A binder to this site on an OmpA-like domain-containing protein from Chryseobacterium had to cover hydrophobic side chains without stranding the polar ones among them. The target's strands presented Glu45, Gln47, Lys92 and Glu119 along with Val121 and Leu123, while its loops mixed Phe57, Leu96 and Leu99 with Asn100. The binder was a nanobody, and both chains are numbered sequentially here. All structures and effects on binding were computed, and none was measured at the bench.

Target: MKVKDTFSLPDVNFIGGRHVWLPSGNSNLLRLLKILKENPSLEVELQGHICCDYDNFDGEDADLGTFNLSWTRANAIKEFLLKQGIESTRIKVSGLGHLNPVIYPEITESDRMKNRRVELVLLNK

Starting nanobody: QVQLVESGGGSAQPGGSLRLSCAVSGSISDIYVIGWFRQAPGKQRELVARIGVRNGRTNYADSVKGRFTISRDNGWNTVYLQSNSLKPEDSAVYYCNVALASSERGEPEQYWGQGTQVTVSS

Backbone model:
């Protein structure tokens, strides 16, 4: 297995416990959309993440009651892209829970916000 | 379906080194995170080191930063923990862990090895 190019989606932050992103992320999601439209063969994986010390691998999605919050965050972005015309087969979604943080340990709320994120992995080029 | 076998544990003097290995085999289609955990008697299991398979990002517990290094071979068949400058507080059973990503169905699968004992004399 190879390490693939991975990018955090800047300013795409989420309301705690939910898969609803804050409006600050909209411009960067539109940039991602433009890249996908301009590169029709590009396939990507959206990797969701949560913060904080959960007893489980992942957190509870407060709206759905399931314990896959990191996945539902990445899936919310996929659904946005699908509504904008991107083919479903070009977008893989996975959740890494709290197991691959960018800040560890988390001490401040700023640290936690940085971990509540979705990352982009290029599957081809 | 993933199988994990730890090796390399044993006894060490304070300041010594051990290299732990985790052999990874089986149906390993969607491994996303590989890590080392440890548990001393009477304590909760704690993270030691972790590496993301797709992005290479590592995380270390504060208690081991600068002393322990997680690494892997080219094919991810073996993941290593190079454990330097060992202290009596590092004595524990060390477990290899593999995590698959969570999905629409919710509960992710994790796999654990049986553990390897590390004992650092006091």
């Amino acid at each position: 297995m190879k390490v693939k190019d991975t990018f955090s989606l800047p300013d795409v932050n989420f309301i705690g416990g939910r898969h609803v992103w804050l409006p600050s992320g909209n411009s960067n999601l539109l940039r991602l959309l433009k890249i996908l439209k301009e590169n029709p063969s590009l396939e990507v994986e959206l990797q969701g993440h949560i913060c904080c010390d959960y007893d489980n691998f992942d957190g509870e999605d407060a709206d759905l009651g399931t314990f896959n919050l990191s996945w539902t965050r990445a899936n919310a972005i996929k659904e946005f892209l699908l509504k904008q015309g991107i083919e479903s087969t070009r977008i893989k979604v996975s959740g890494l829970g709290h197991l691959n943080p960018v800040i560890y340990p988390e001490i401040t709320e700023s640290d936690r916000m940085k971990n509540r994120r979705v990352e982009l992995v290029l599957l081809n080029k | 379906q993933v199988q994990l076998v730890e090796s390399g544990g044993g006894s060490a003097q304070p300041g010594g080194s051990l290299r732990l290995s985790c052999a990874v085999s089986g149906s390993i289609s969607d491994i996303y995170v590989i890590g080392w955990f440890r548990q001393a008697p009477g304590k909760q299991r704690e993270l030691v080191a972790r590496i993301g398979v797709r992005n290479g990002r590592t995380n270390y517990a504060d208690s081991v930063k600068g002393r322990f290094t997680i690494s892997r071979d080219n094919g991810w068949n073996t993941v290593y923990l190079q454990s330097n400058s060992l202290k009596p507080e590092d004595s524990a059973v060390y477990y290899c862990n593999v995590a698959l990503a969570s999905s629409e169905r919710g509960e992710p699968e994790q796999y654990w090895g049986q553990g390897t004992q590390v004992t650092v004399s006091s």

The starting design had no reliably modelled binding mode. Each step was made on, and compared with, the best design so far, the incumbent.

The first step, Tyr32Phe/Glu104Leu, was predicted to be harmful. It removed a hydroxyl from CDR1 and a negative charge from CDR3, but neither parent nor variant settled on the target, so there were no dependable contacts to explain the decline.

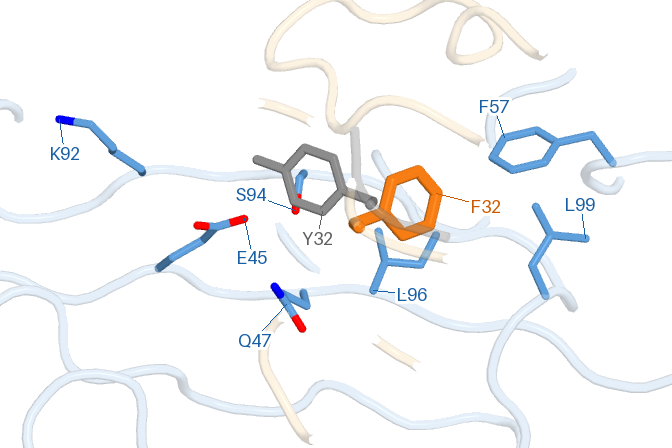
Tyr32Phe near target Glu45, Ser94 and Leu96, with the old side chain gray, the new one orange and target residues blue, as in all the close-ups. Each close-up shows one of several predicted models, with close polar atoms joined by dashes; the text follows the consensus of the predictions, so the two can differ.

With Val33Leu, computed binding went up sharply. A well-defined complex appeared, in which this CDR1 leucine lay against the target's Phe57, Leu99 and Asn100. Leucine reaches one carbon farther than valine, which probably let it fill a largely hydrophobic patch among the loops. This design became the incumbent.

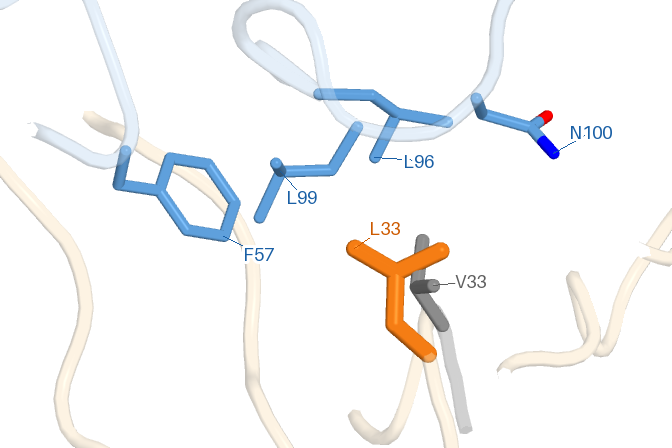
Val33Leu with target Phe57, Leu96, Leu99 and Asn100.

Arg50Lys/Ser103Gly was expected to be a much weaker binder. In the incumbent, Arg50 of CDR2 rested on target Leu99, and the backbone of Ser103 in CDR3 hydrogen-bonded to target Asn68. The variant could not be placed with confidence. Lysine kept the charge but lacked the flat guanidinium group, and glycine may have loosened CDR3; either could have been responsible.

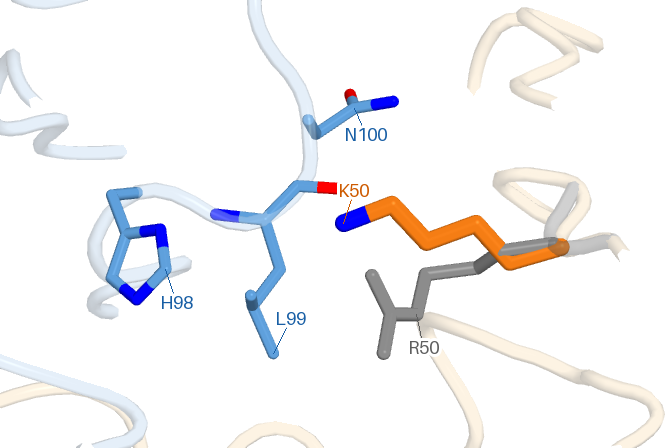
Arg50Lys, laid onto the earlier design's pose, with target His98, Leu99 and Asn100.

Arg50Leu/Leu100Lys was also predicted to be very harmful, and left no defined complex. A hydrophobic residue at binder position 50 might have seemed a good partner for target Leu99, but leucine is shorter than arginine and cannot donate side-chain hydrogen bonds. The other replacement put a charge in CDR3 where leucine had only grazed target Phe57.

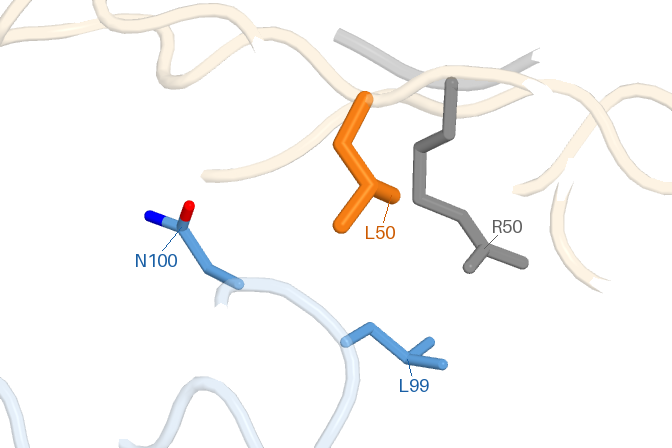
Arg50Leu with target Leu99 and Asn100.

Computed binding fell steeply with Tyr32Arg/Leu33Asn. Binder Tyr32 had hydrogen-bonded to target Glu45 and lain across Ser94 and Leu96. Arginine could in principle have paired with that glutamate, but no credible pose emerged. Given what leucine alone had done at position 33, putting a polar amide into its hydrophobic patch was a plausible cause.

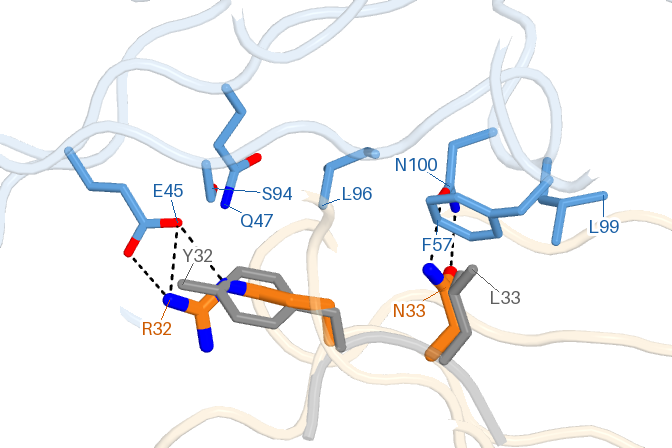
Tyr32Arg/Leu33Asn with target Glu45, Phe57, Leu96, Leu99 and Asn100.

Arg54Tyr/Arg105Gly was expected to enhance affinity. Arg54 in CDR2 had formed a salt bridge with target Glu45, but at the price of sitting near the like charge of Lys92. Tyrosine instead lay against target Val3, Gln47 and Leu123. In CDR3, Arg105 had made no consistent contact, and glycine brushed target Phe57, Asp58, Asn68 and Trp71.

Elsewhere, binder Asn55 gained a hydrogen bond to target Glu119 and Ile31 met target Met1. The binder's Leu33, Ala101 and Ser102 lost contacts with Phe57, Ser94 and Asp58, respectively. Relief of repulsion and better nonpolar contact may have outweighed the lost salt bridge, though the two replacements could not be judged separately. Both were carried forward.

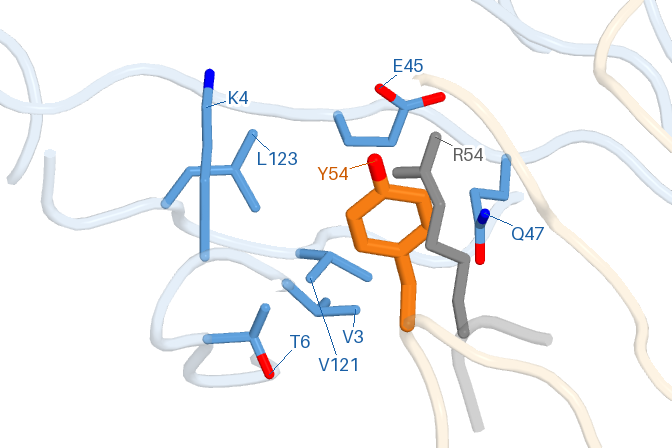
Arg54Tyr with target Val3, Glu45, Gln47 and Leu123.

Ile31Val/Ile34Tyr was predicted to reduce affinity greatly. Both CDR1 isoleucines had touched target Met1, Ile34 only lightly, and neither new side chain held a contact. Binder Ile28 and Trp76 also lost Met1, and Tyr54 lost Val3. The shorter valine, the bulkier tyrosine or both apparently disrupted the hydrophobic cluster around the target's N-terminus.

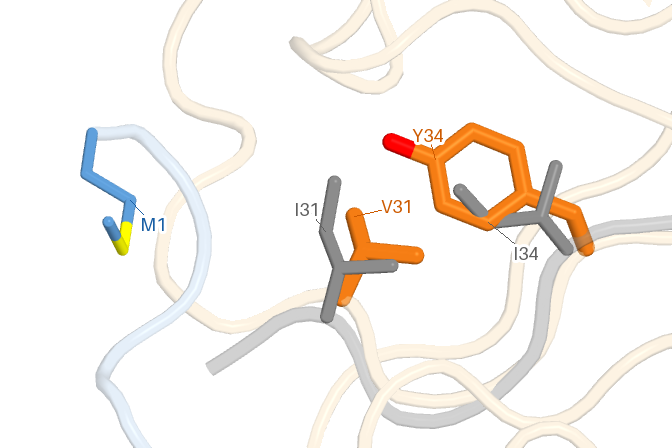
Ile31Val/Ile34Tyr with target Met1.

Arg57His was predicted to be harmless, with no real gain either. This CDR2 arginine had made a salt bridge with target Glu119, a backbone hydrogen bond to Asn100 and close contacts with Asn100 and Val102, while lying near the positive Arg117. Histidine kept only Val102, and binder Tyr54 slipped off Val3 and Leu123. Removing the repulsion perhaps offset these losses. The incumbent kept its arginine.

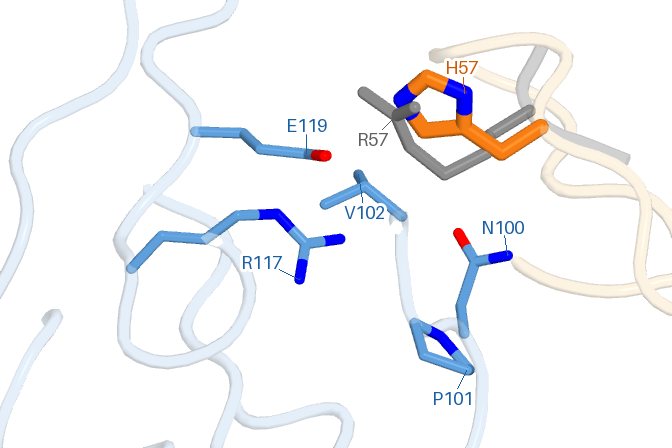
Arg57His with target Asn100, Val102, Arg117 and Glu119.

For Tyr32Phe/Asn55Leu, computed binding went down a long way, and the pose became uncertain. Phenylalanine could not make Tyr32's hydrogen bond to target Glu45, nor could leucine make those of binder Asn55 to target Asn100 and Glu119. Each offered a nonpolar group to polar partners, and their shares of the damage were unresolved.

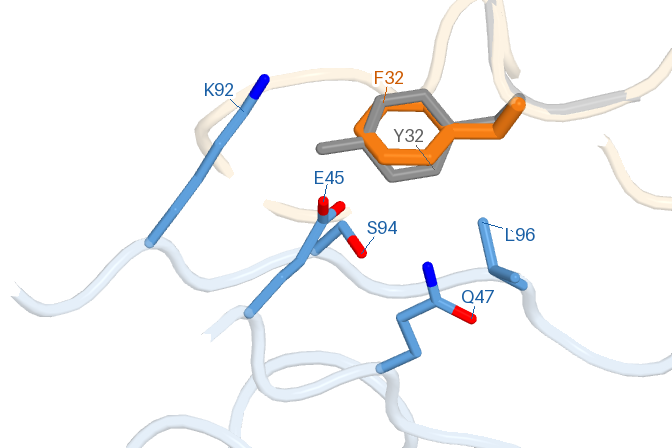
Tyr32Phe with target Glu45, Gln47, Lys92, Ser94 and Leu96.

Tyr32Gly/Tyr54Pro was expected to be a stronger binder. Glycine gave up the Glu45 hydrogen bond and only skimmed target Leu96, while proline sat against target Glu45, Val121 and Leu123. New hydrogen bonds formed from the backbone of binder Ser29 to target Lys92, and from those of Val53 and Asn55 to target Gln47. Binder Ile28 lost Met1, and Glu107 lost its firm contact with Phe57.

Removing two large rings may have let the binder's main chain approach the strands, with proline perhaps stiffening CDR2. Tyr32's hydrogen bond was evidently dispensable, at least in this combination. The pair became the new incumbent.

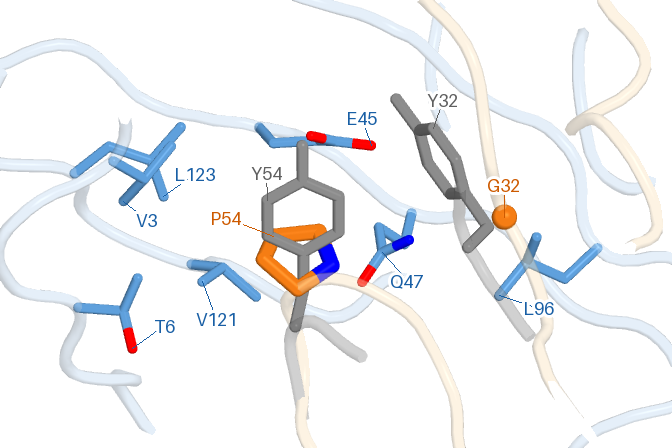
Tyr32Gly/Tyr54Pro with target Glu45, Gln47, Leu96, Val121 and Leu123.

Gly105Thr was predicted to be harmful. The glycine had lightly touched target Phe67 and Asn68, whereas threonine made no lasting contact. Binder Leu33, Ser102 and Ser103 picked up Phe57, Asp58 and Asn68, respectively, but Pro54 lost Leu123, and Asn55 lost hydrogen bonds to Gln47 and Glu119. A branched residue may have reshaped CDR3 and tipped the binder toward the target's loops, at the expense of its hold on the strands.

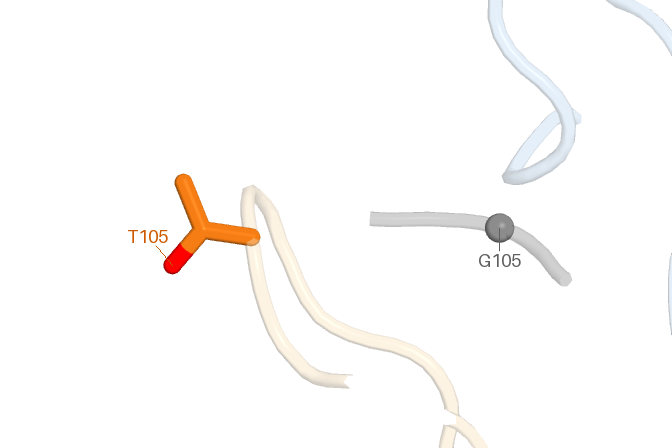
Gly105Thr, with the old binder laid onto the new pose and no target residue close enough to draw.

Arg50Asn/Glu107Pro was expected to reduce affinity severely, and gave no trustworthy pose. Arg50 now both lay on target Leu99 and hydrogen-bonded to its backbone, and asparagine was probably too short to do the two jobs. Binder Glu107 had been only marginally in touch with Phe57, but proline there could have distorted CDR3.

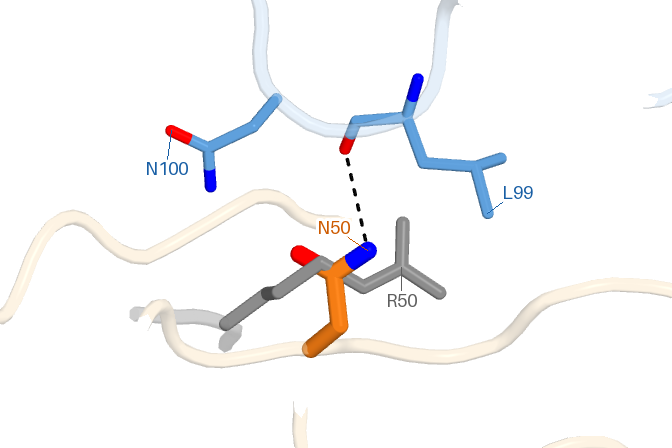
Arg50Asn with target Leu99 and Asn100.

Ser29Phe/Asn59Phe was likewise predicted to be a far weaker binder, with no settled orientation. Asn59 in CDR2 had fitted against target Asn100 and Pro101, hydrogen-bonding to the former and to the backbone of the latter. A phenyl ring could supply neither bond. A second ring at position 29 may have crowded the approach of the CDR1 backbone to target Lys92.

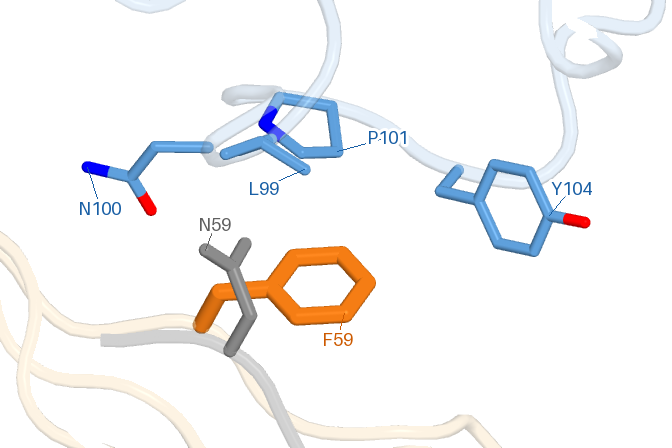
Asn59Phe with target Leu99, Asn100, Pro101 and Tyr104.

Computed binding dropped heavily with Gly32Lys/Asn59Lys, and again the pose was lost. Lysine can donate hydrogen bonds, but its length and charge probably made it a poor substitute for the compact amide at binder position 59. At position 32, it restored bulk where glycine had sat just beside target Leu96.

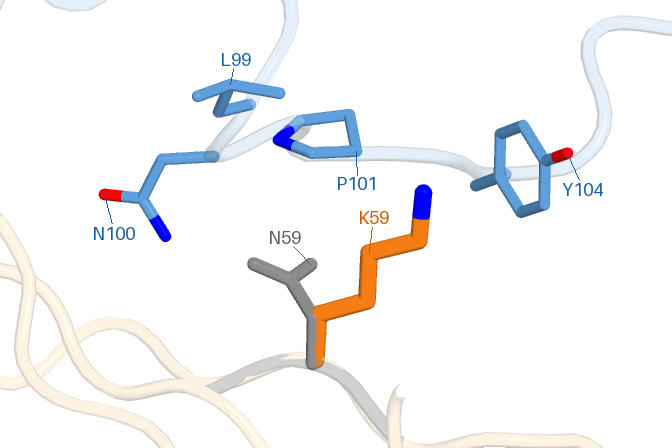
Asn59Lys, laid onto the earlier design's pose, with target Leu99, Asn100, Pro101 and Tyr104.

Arg50Gly/Gly105Met was predicted to be strongly harmful, and no reliable complex formed. It removed the side chain that held target Leu99 and added one near Phe67 and Asn68, where threonine had already been unfavorable. Every replacement of Arg50 thus accompanied a large predicted loss, although none was tested alone.

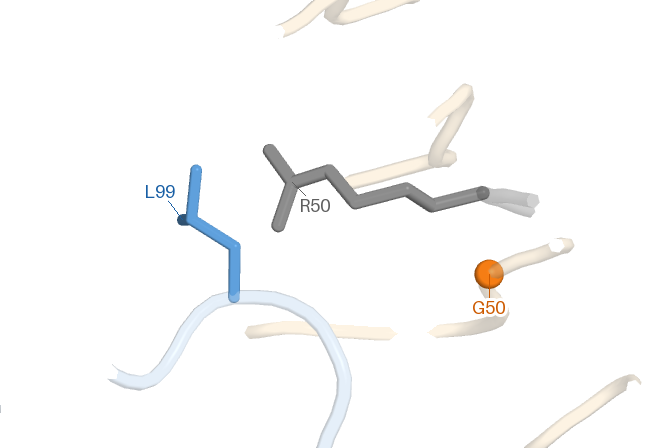
Arg50Gly with target Leu99.

The best design overall was the one produced by Tyr32Gly/Tyr54Pro. It differed from the start by Tyr32Gly/Val33Leu/Arg54Pro/Arg105Gly, had a confidently modelled interface and was expected to be a much stronger binder.

Final nanobody: QVQLVESGGGSAQPGGSLRLSCAVSGSISDIGLIGWFRQAPGKQRELVARIGVPNGRTNYADSVKGRFTISRDNGWNTVYLQSNSLKPEDSAVYYCNVALASSEGGEPEQYWGQGTQVTVSS

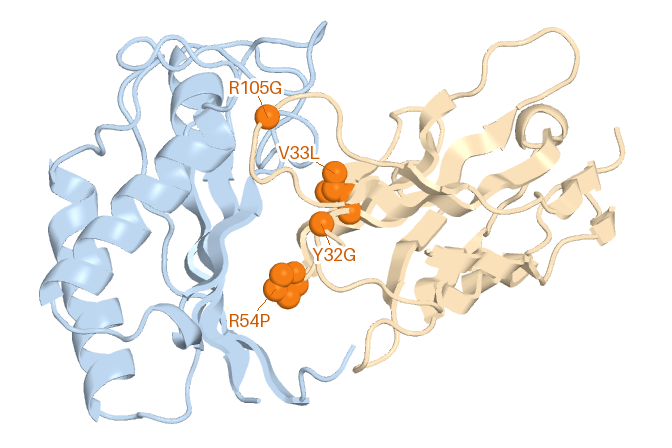
The whole final complex, with the target pale blue, the binder pale orange and the side chains that differ from the start as orange spheres.

Against the target's Leu96–Val102 loop, the predictions favored a leucine at binder position 33, the best-supported single choice. They also appeared to favor the long, hydrogen-bonding Arg50 at target Leu99 and the short amide of Asn59 at Asn100 and Pro101, while position 57 accepted arginine or histidine. Over the strands, they favored compact residues, Gly32 and Pro54, with Asn55 bonding to target Gln47 and Glu119 and binder Asp30 pairing with Lys92. Binder Ile31, Val53 and Trp76 supplied hydrophobic cover for target Met1, and CDR3, which contacted Phe57, Trp71 and the strand at Ser94 and Gly95, did best with glycine at 105.

The changes to avoid, judged mostly from paired replacements, were losing Arg50, making position 33 polar, exchanging Asn55 or Asn59 for hydrophobic or long side chains, disturbing the isoleucines near Met1, and adding bulk at 29, 32 or 105.